Researcher: The site on this Flavobacterium protein, from the nuclear transport factor 2 family, mixes aromatic and aliphatic side chains with polar and charged ones. How does a nanobody cover the greasy surface without stranding the polar groups?

The target sequence is MNIKNKQLIKDVFTQVVESTVVDEKIIADFFHPKYQQNVDGVQLDYSGFIQHMKAQKGIISNITVNFRNIVAEDELVFTNHDVIVTKNDGTIIKIHVLGEFRIAEGKIISCDELTRLEQGAPEDHNIGSMTE

The starting nanobody is QVQLVESGGGLVQAGGSLRLSCAASGSNFRAHIQGWYRQAPGKQRELVATIDSLGSTNYADSVKGRFTISRDNAKNTVYLQMNSLKPEDTAVYYCRHESFGFGVLYSYWGQGTQVTVSS

Predicted complex (target, then binder):
């Protein structure tokens, strides 16, 4: 159960978070219909999550996730991980994340993340040429 | 869920000053990057200034030395102090907050506040 739940979380990061395509069939395989997420106090439900991922299409070119630690107990999985986000304008953002995931009926039903920026924008980058 | 409200815009004579404020409400949201953008009629929206949660700031060349971005985390408010204003600074000024978490880019824009600088 702990190994299965840890693998589910690793797989969702690979197949959904790091994906450049929003595939609703894949998302439905991982996420419970009652899914709720809280990232730094901002809440989204299942449909809100999909809408945001679709809306950022064309802005983000790559997302890479590296786990420092993953631990599981019963229905909970905790992650300590790093995220590198590359935007189409060349901006690179590095974020350190602590996450809590709850699994119900073999699917992710909640996510609660606290994040800290480690690198936002390169120093001396030409700010006047950035558009979004 | 998160709302950004700009204030402090208005009409000012060239050489004058204005201070814009952008208050965030609706959650304890702490943006990774906060910024001010502006759009003059018939022009593209352009970046004016940014401040990140590490305190690093960046400015457009056209405003360096005249504008200062700052924030008050306790009030969840970001400011733009605009000094030595010129007619070419006339635009609608927009506040933006940006964060990333669990596959989602959270990007919020205010409704804008008009700044008009008369010669």
């Amino acid at each position: 159960m702990n190994i299965k739940n840890k693998q589910l979380i690793k797989d969702v990061f690979t197949q959904v978070v790091e994906s450049t395509v929003v595939d609703e069939k894949i998302i439905a395989d991982f996420f419970h219909p009652k899914y709720q997420q809280n990232v730094d106090g901002v809440q989204l439900d299942y449909s809100g999550f999909i809408q945001h991922m679709k809306a950022q299409k064309g802005i983000i070119s790559n997302i890479t996730v590296n786990f420092r630690n993953i631990v599981a107990e019963d229905e909970l999985v905790f992650t300590n991980h790093d995220v590198i986000v590359t935007k189409n304008d060349g901006t690179i953002i590095k974020i350190h994340v602590l996450g809590e995931f709850r699994i119900a009926e073999g699917k992710i039903i909640s996510c609660d993340e606290l994040t800290r920026l480690e690198q936002g924008a390169p120093e001396d980058h030409n700010i006047g040429s950035m558009t979004e | 869920q998160v709302q950004l409200v700009e204030s402090g815009g208005g009409l000012v004579q060239a050489g004058g000053s204005l201070r814009l404020s952008c208050a965030a409400s609706g959650s304890n949201f702490r943006a990774h990057i906060q910024g001010w953008y502006r759009q003059a009629p018939g022009k593209q929206r352009e970046l004016v200034a940014t401040i990140d949660s590490l305190g690093s700031t960046n400015y457009a060349d056209s405003v360096k030395g005249r504008f200062t971005i700052s924030r008050d985390n306790a009030k969840n408010t970001v400011y733009l102090q605009m000094n030595s204003l010129k007619p070419e600074d006339t635009a609608v000024y927009y506040c933006r907050h940006e964060s990333f978490g669990f596959g989602v880019l959270y990007s919020y824009w205010g409704q804008g506040t008009q700044v008009t600088v008369s010669s």

Modeller: All structures and effects here are computed, with each outcome reflecting how a model rates the predicted interface. Numbering is sequential along each chain, not by an antibody scheme. Each design builds on the reference, the best so far.

Researcher: What about p.Leu54Gly+p.Tyr106Pro in the binder?

Modeller: Leu54 in CDR2 rests on target Leu117 and Glu118. Tyr106 in CDR3 hydrogen-bonds to target Gln37 and covers Val39, Val42 and Leu44. The pair is predicted to be strongly deleterious, leaving no reliable pose. Both replacements remove packing surface, and proline may also distort the loop.

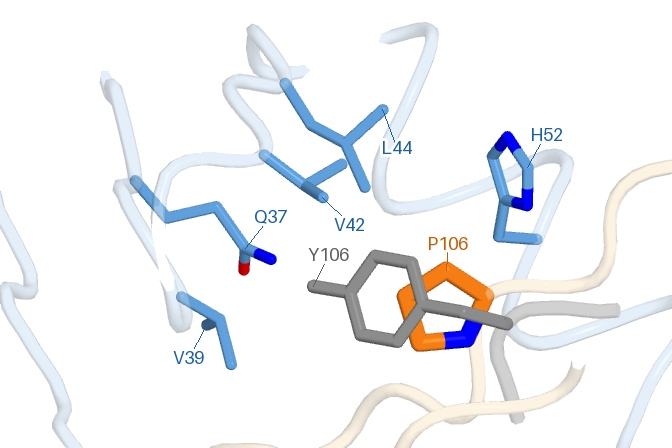
Binder p.Tyr106Pro near target Gln37, Val39, Val42 and Leu44, with the old side chain gray, the new orange and target residues blue. Only one of the repeated predictions is pictured each time, with dashes for its possible hydrogen bonds; only those that persist from model to model count as bonds in the text.

Researcher: And p.Asn58Leu+p.Phe100Lys?

Modeller: Asn58 in CDR2 grazes target Asp124 and Ile127, while Phe100 in CDR3 nestles among target Ile60, Ile63, Val83, Val85 and Ile95. This is predicted to be strongly deleterious, with no dependable placement. Burying a charge among aliphatic residues is the likelier cause.

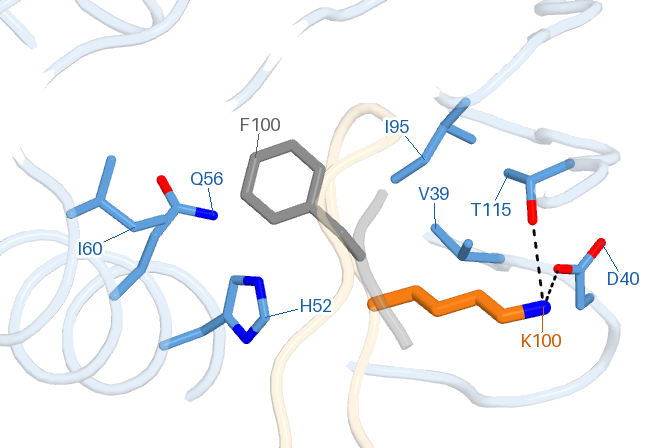
Binder p.Phe100Lys near target Ile60 and Ile95.

Researcher: How does p.Asn58Lys+p.Arg96Gln fare?

Modeller: Asn58 has those light contacts, and Arg96 in CDR3 forms a salt bridge with target Glu132 but lies near the like-charged Lys87. The combination is predicted to be neutral, so the reference stays. Lys58 brushes Asp124, and Gln96 has no steady partner. Losing an attraction and a repulsion together may cancel out.

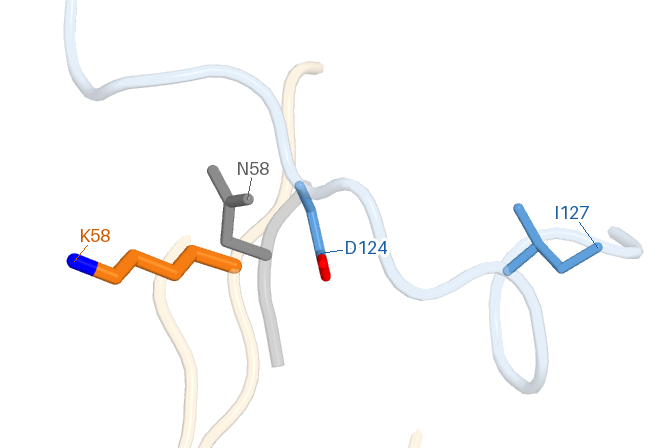
Binder p.Asn58Lys near target Asp124 and Ile127.

Researcher: What of p.Gln34Met+p.Val104Thr?

Modeller: Gln34 in CDR1 has no steady target contact; Val104 in CDR3 sits against target Leu44, Phe49 and His52. Together they are predicted to be deleterious. Met34 stays out of contact, while Thr104 meets His52 and Met53 but leaves Leu44 and Phe49. A hydroxyl probably suits this nonpolar patch less than a methyl.

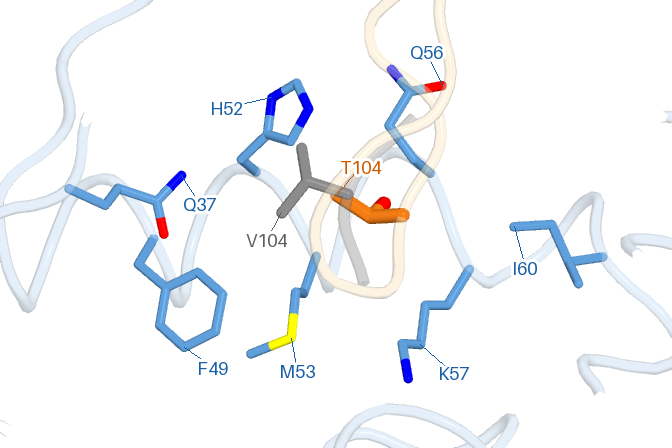
Binder p.Val104Thr near target Phe49, His52 and Met53.

Researcher: Suppose we take p.Val104Ile+p.Tyr106Thr.

Modeller: These binder residues both touch target Leu44, with Tyr106 also bonding to Gln37. The design is predicted to be deleterious. Ile104 keeps valine's contacts and adds target Met53, but Thr106 holds nothing steadily, and the pose shifts, drawing CDR2 toward target Ile92 and Lys94. The missing ring is the more plausible cost.

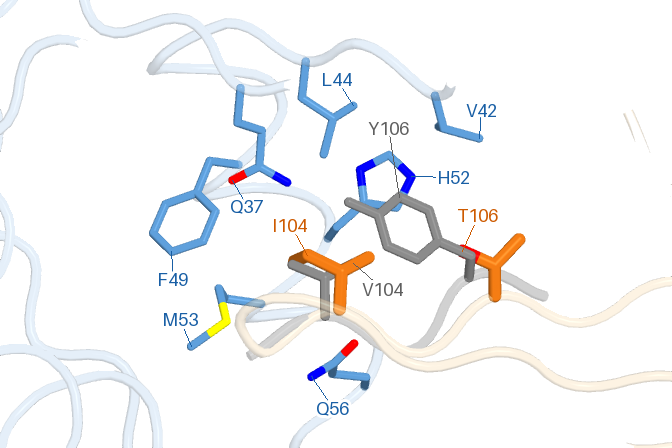
Binder p.Val104Ile+p.Tyr106Thr near target Gln37, Leu44, Phe49 and Met53.

Researcher: What happens with p.Phe102Arg+p.Leu105Ile?

Modeller: Both lie in CDR3. Phe102 fills a target pocket including Phe13, Val17, Phe31, Tyr35, Phe49 and Phe101, its backbone bonding to Glu113. Leu105 leans on target Gln56 and Ile59, with a backbone bond to Gln56. The result is predicted to be strongly deleterious, and no credible pose emerges. Arginine's charge probably fits poorly in so aromatic a pocket.

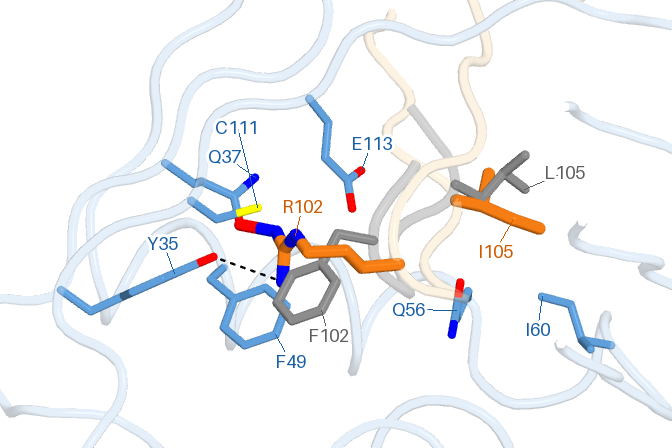
Binder p.Phe102Arg+p.Leu105Ile near target Tyr35, Phe49, Gln56 and Glu113.

Researcher: And p.Arg96Glu+p.Tyr106Ala?

Modeller: Arg96 pairs with target Glu132, and Tyr106 spans the patch around target Val42. Replacing both is predicted to be strongly deleterious. The pose moves, Glu96 has no stable partner, and Ala106 touches only target His52. Since the salt bridge seemed dispensable earlier, I suspect the lost ring, though the charge reversal may contribute.

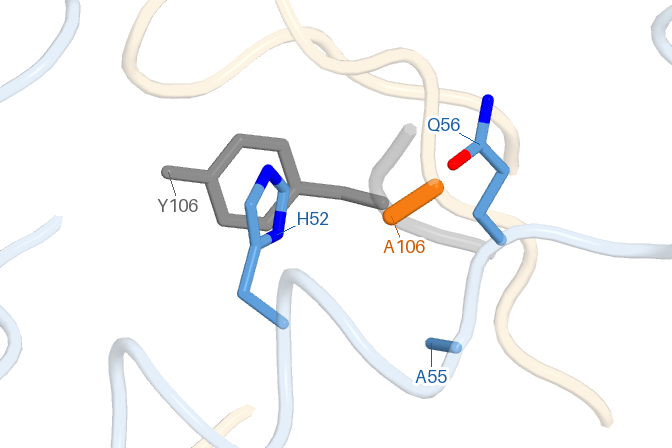
Binder p.Tyr106Ala near target His52, Ala55 and Gln56, with the old binder laid onto the new pose.

Researcher: How about p.Phe102Trp+p.Leu105Ser?

Modeller: Phe102 occupies the target's aromatic pocket, and Leu105 lies along target Gln56 and Ile59. This pairing is predicted to be strongly deleterious. Trp102 stays in the pocket and hydrogen-bonds to target Tyr35 and Gln37, but loses the backbone bond to Glu113. Ser105 gives up Ile59, and binder Phe100 slips off target Ile60 and Ile63. The bigger ring may displace the loop, or serine may undersupport it.

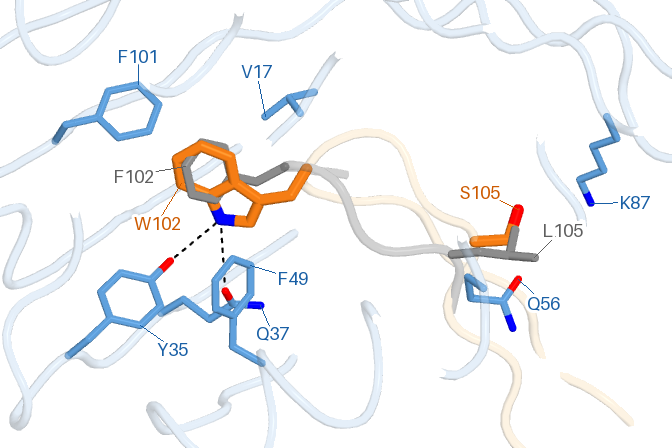
Binder p.Phe102Trp+p.Leu105Ser near target Tyr35, Gln37, Phe49 and Gln56.

Researcher: What does p.Asn28Phe+p.Ser107Glu do?

Modeller: Asn28 in CDR1 just reaches target Asp40, and Ser107 in CDR3 has no steady contact. The pair is predicted to be beneficial and becomes the reference. Phe28 skims target Asp40 and Gly41, and Glu107 skims Ile59. Such faint contacts do not explain the gain.

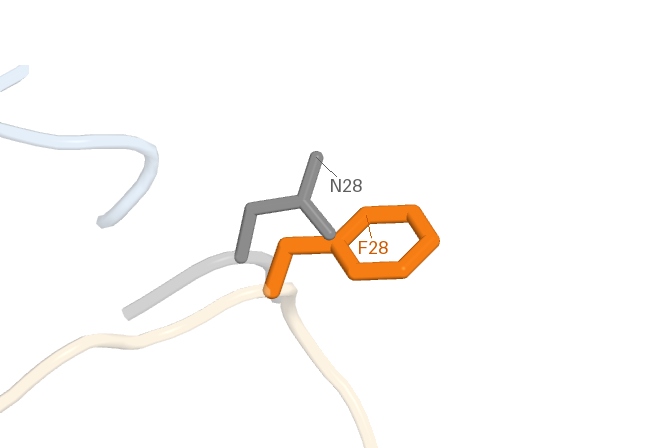
Binder p.Asn28Phe, with no target residue close enough to draw.

Researcher: From there, p.Phe29Tyr+p.Val104Thr?

Modeller: Phe29 in CDR1 rests on target Val42, and Val104 on the patch around target Phe49. The outcome is predicted to be deleterious. Tyr29 keeps Val42, but Thr104 retains only His52, and binder Gly103 loses its backbone bond to target Gln56. Threonine again seems too polar here.

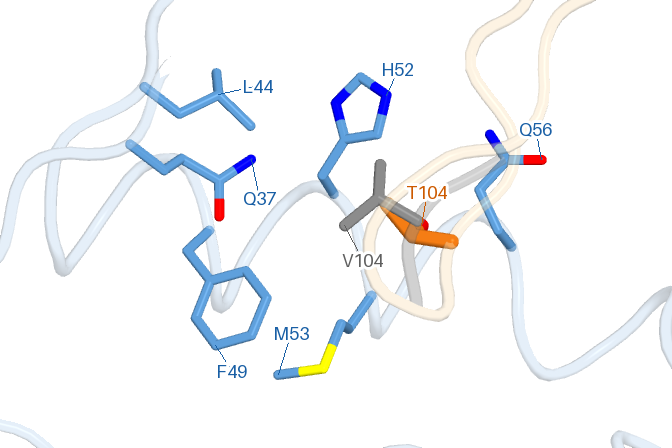
Binder p.Val104Thr near target Leu44, Phe49, His52 and Gln56.

Researcher: And p.Phe28Pro+p.His32Phe?

Modeller: Phe28 lightly touches target Asp40 and Gly41. His32, also in CDR1, contacts target Ile95 and Leu117 and hydrogen-bonds to Thr115. These replacements are predicted to be deleterious. Pro28 settles against Asp40, and Phe32 keeps the packing but cannot make the hydrogen bond. That loss, or proline's constraint on the loop, could be responsible.

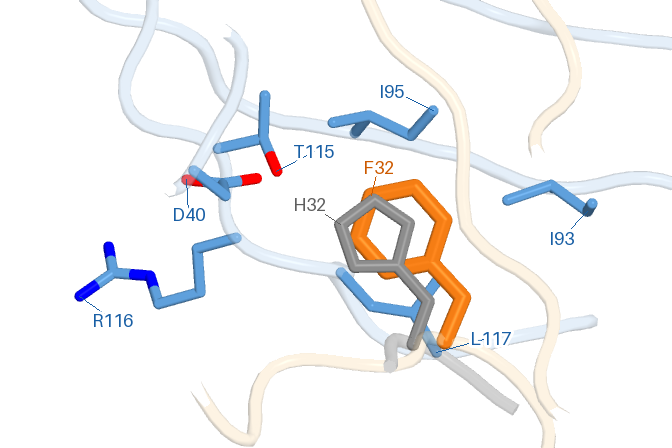
Binder p.His32Phe near target Ile95, Thr115 and Leu117.

Researcher: What about p.Phe29Tyr+p.Asn58Lys?

Modeller: Phe29 sits on target Val42, and Asn58 now grazes target Glu123. The design is predicted to be neutral and is not kept. Tyr29 only brushes target Asp40, and Lys58 has no lasting contact, suggesting that neither position contributes much in this pose.

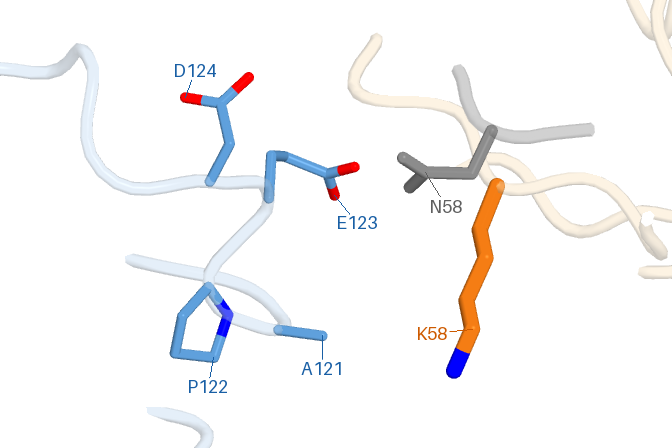
Binder p.Asn58Lys near target Glu123 and Asp124.

Researcher: How does p.Thr50Ser+p.Tyr106Trp compare?

Modeller: Thr50 in CDR2 scarcely meets target Ala121, while Tyr106 combines packing with its bond to target Gln37. The change is predicted to be deleterious. Ser50 loses contact, and Trp106 still covers target Val39, Val42 and Leu44 but misses Gln37. Tyrosine's hydroxyl may therefore matter alongside its ring.

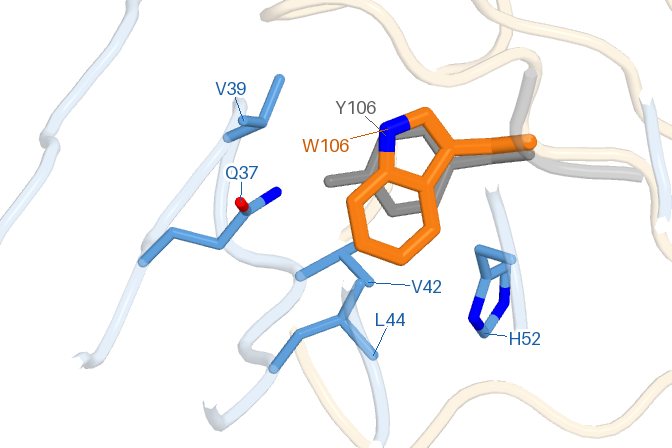
Binder p.Tyr106Trp near target Gln37, Val39, Val42 and Leu44.

Researcher: And p.Gln34Met+p.Ser99His?

Modeller: Neither Gln34 nor Ser99, in CDR3, steadily touches the target. The combination is predicted to be beneficial and is the new reference. The pose shifts, and His99 lies against target Asp40 and hydrogen-bonds to it. Histidine's longer reach to the carboxylate plausibly helps, though Met34, still without contact, could act indirectly.

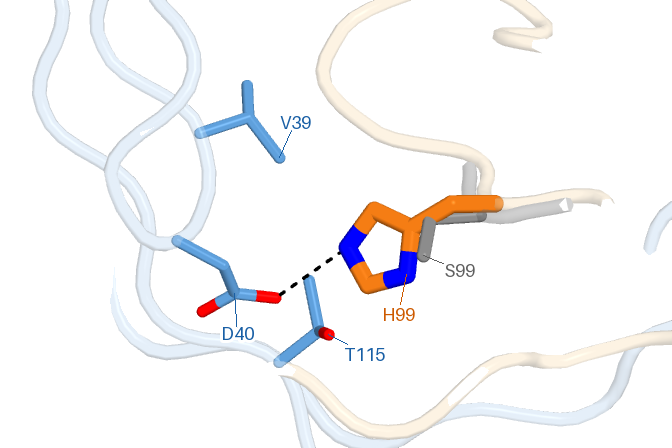
Binder p.Ser99His near target Val39, Asp40 and Thr115.

Researcher: What of p.Leu54Tyr+p.Phe102Ser?

Modeller: Leu54 now rests on target Ile92 and Lys94, and Phe102 remains in the aromatic pocket. This is predicted to be deleterious. In a shifted pose, Tyr54 engages target Leu117, Glu118 and Gln119. Ser102 hydrogen-bonds to target His81 and Glu113 but packs only against Phe13. The new polar bonds probably cannot compensate for a largely vacant pocket.

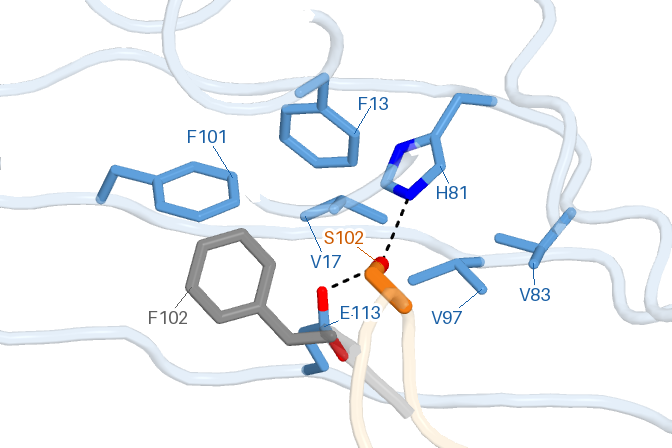
Binder p.Phe102Ser near target Phe13, Val17, His81 and Glu113.

Researcher: And p.Phe29Tyr alone?

Modeller: In this reference, Phe29 lies against target Asp40. The replacement is predicted to be beneficial and is kept. Tyr29 forms a backbone-to-backbone hydrogen bond with Asp40, and a pose shift returns binder Leu54 to target Leu117 and Glu118. The hydroxyl makes no evident bond, so the gain may come from repositioning. Earlier designs containing Tyr29 showed no gain, so context probably matters.

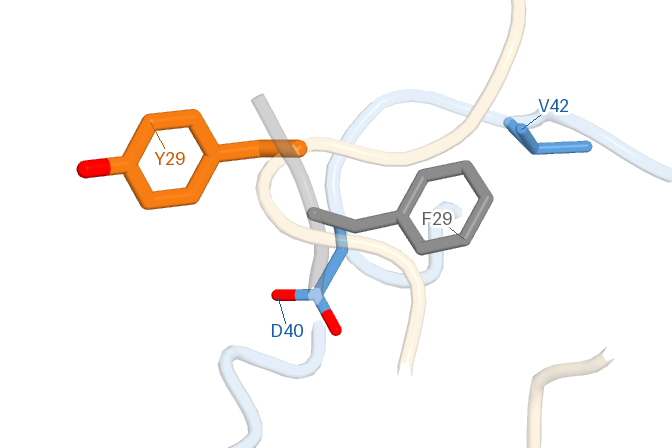
Binder p.Phe29Tyr near target Asp40 and Val42.

Researcher: Which design is best overall?

Modeller: That one, carrying p.Asn28Phe+p.Phe29Tyr+p.Gln34Met+p.Ser99His+p.Ser107Glu. It is predicted to be a large improvement on the start, with a confidently modelled interface.

Its sequence is QVQLVESGGGLVQAGGSLRLSCAASGSFYRAHIMGWYRQAPGKQRELVATIDSLGSTNYADSVKGRFTISRDNAKNTVYLQMNSLKPEDTAVYYCRHEHFGFGVLYEYWGQGTQVTVSS

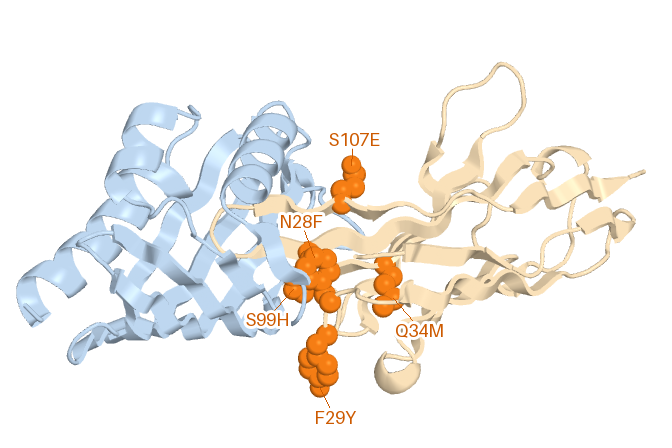
The final complex, with the target pale blue, the binder pale orange and side chains differing from the start as orange spheres.

Researcher: So what does this target want from a binder?

Modeller: The predictions favor a hydrophobic CDR3 core: Phe100 on the aliphatic patch, Phe102 in the aromatic pocket, nonpolar Val104 and Leu105, and Tyr106 offering both a ring and a hydrogen bond to target Gln37. Around it, they favor binder His32 bonding to target Thr115, Leu54 on target Leu117, and Phe28, Tyr29 and His99 gathered at target Asp40. Binder position 58 seems tolerant.

Most replacements came in pairs, so individual blame is inferred. Still, the predictions argue against charge at binder positions 100 and 102, shrinking or enlarging the ring at 102, threonine at 104, and giving up tyrosine at 106.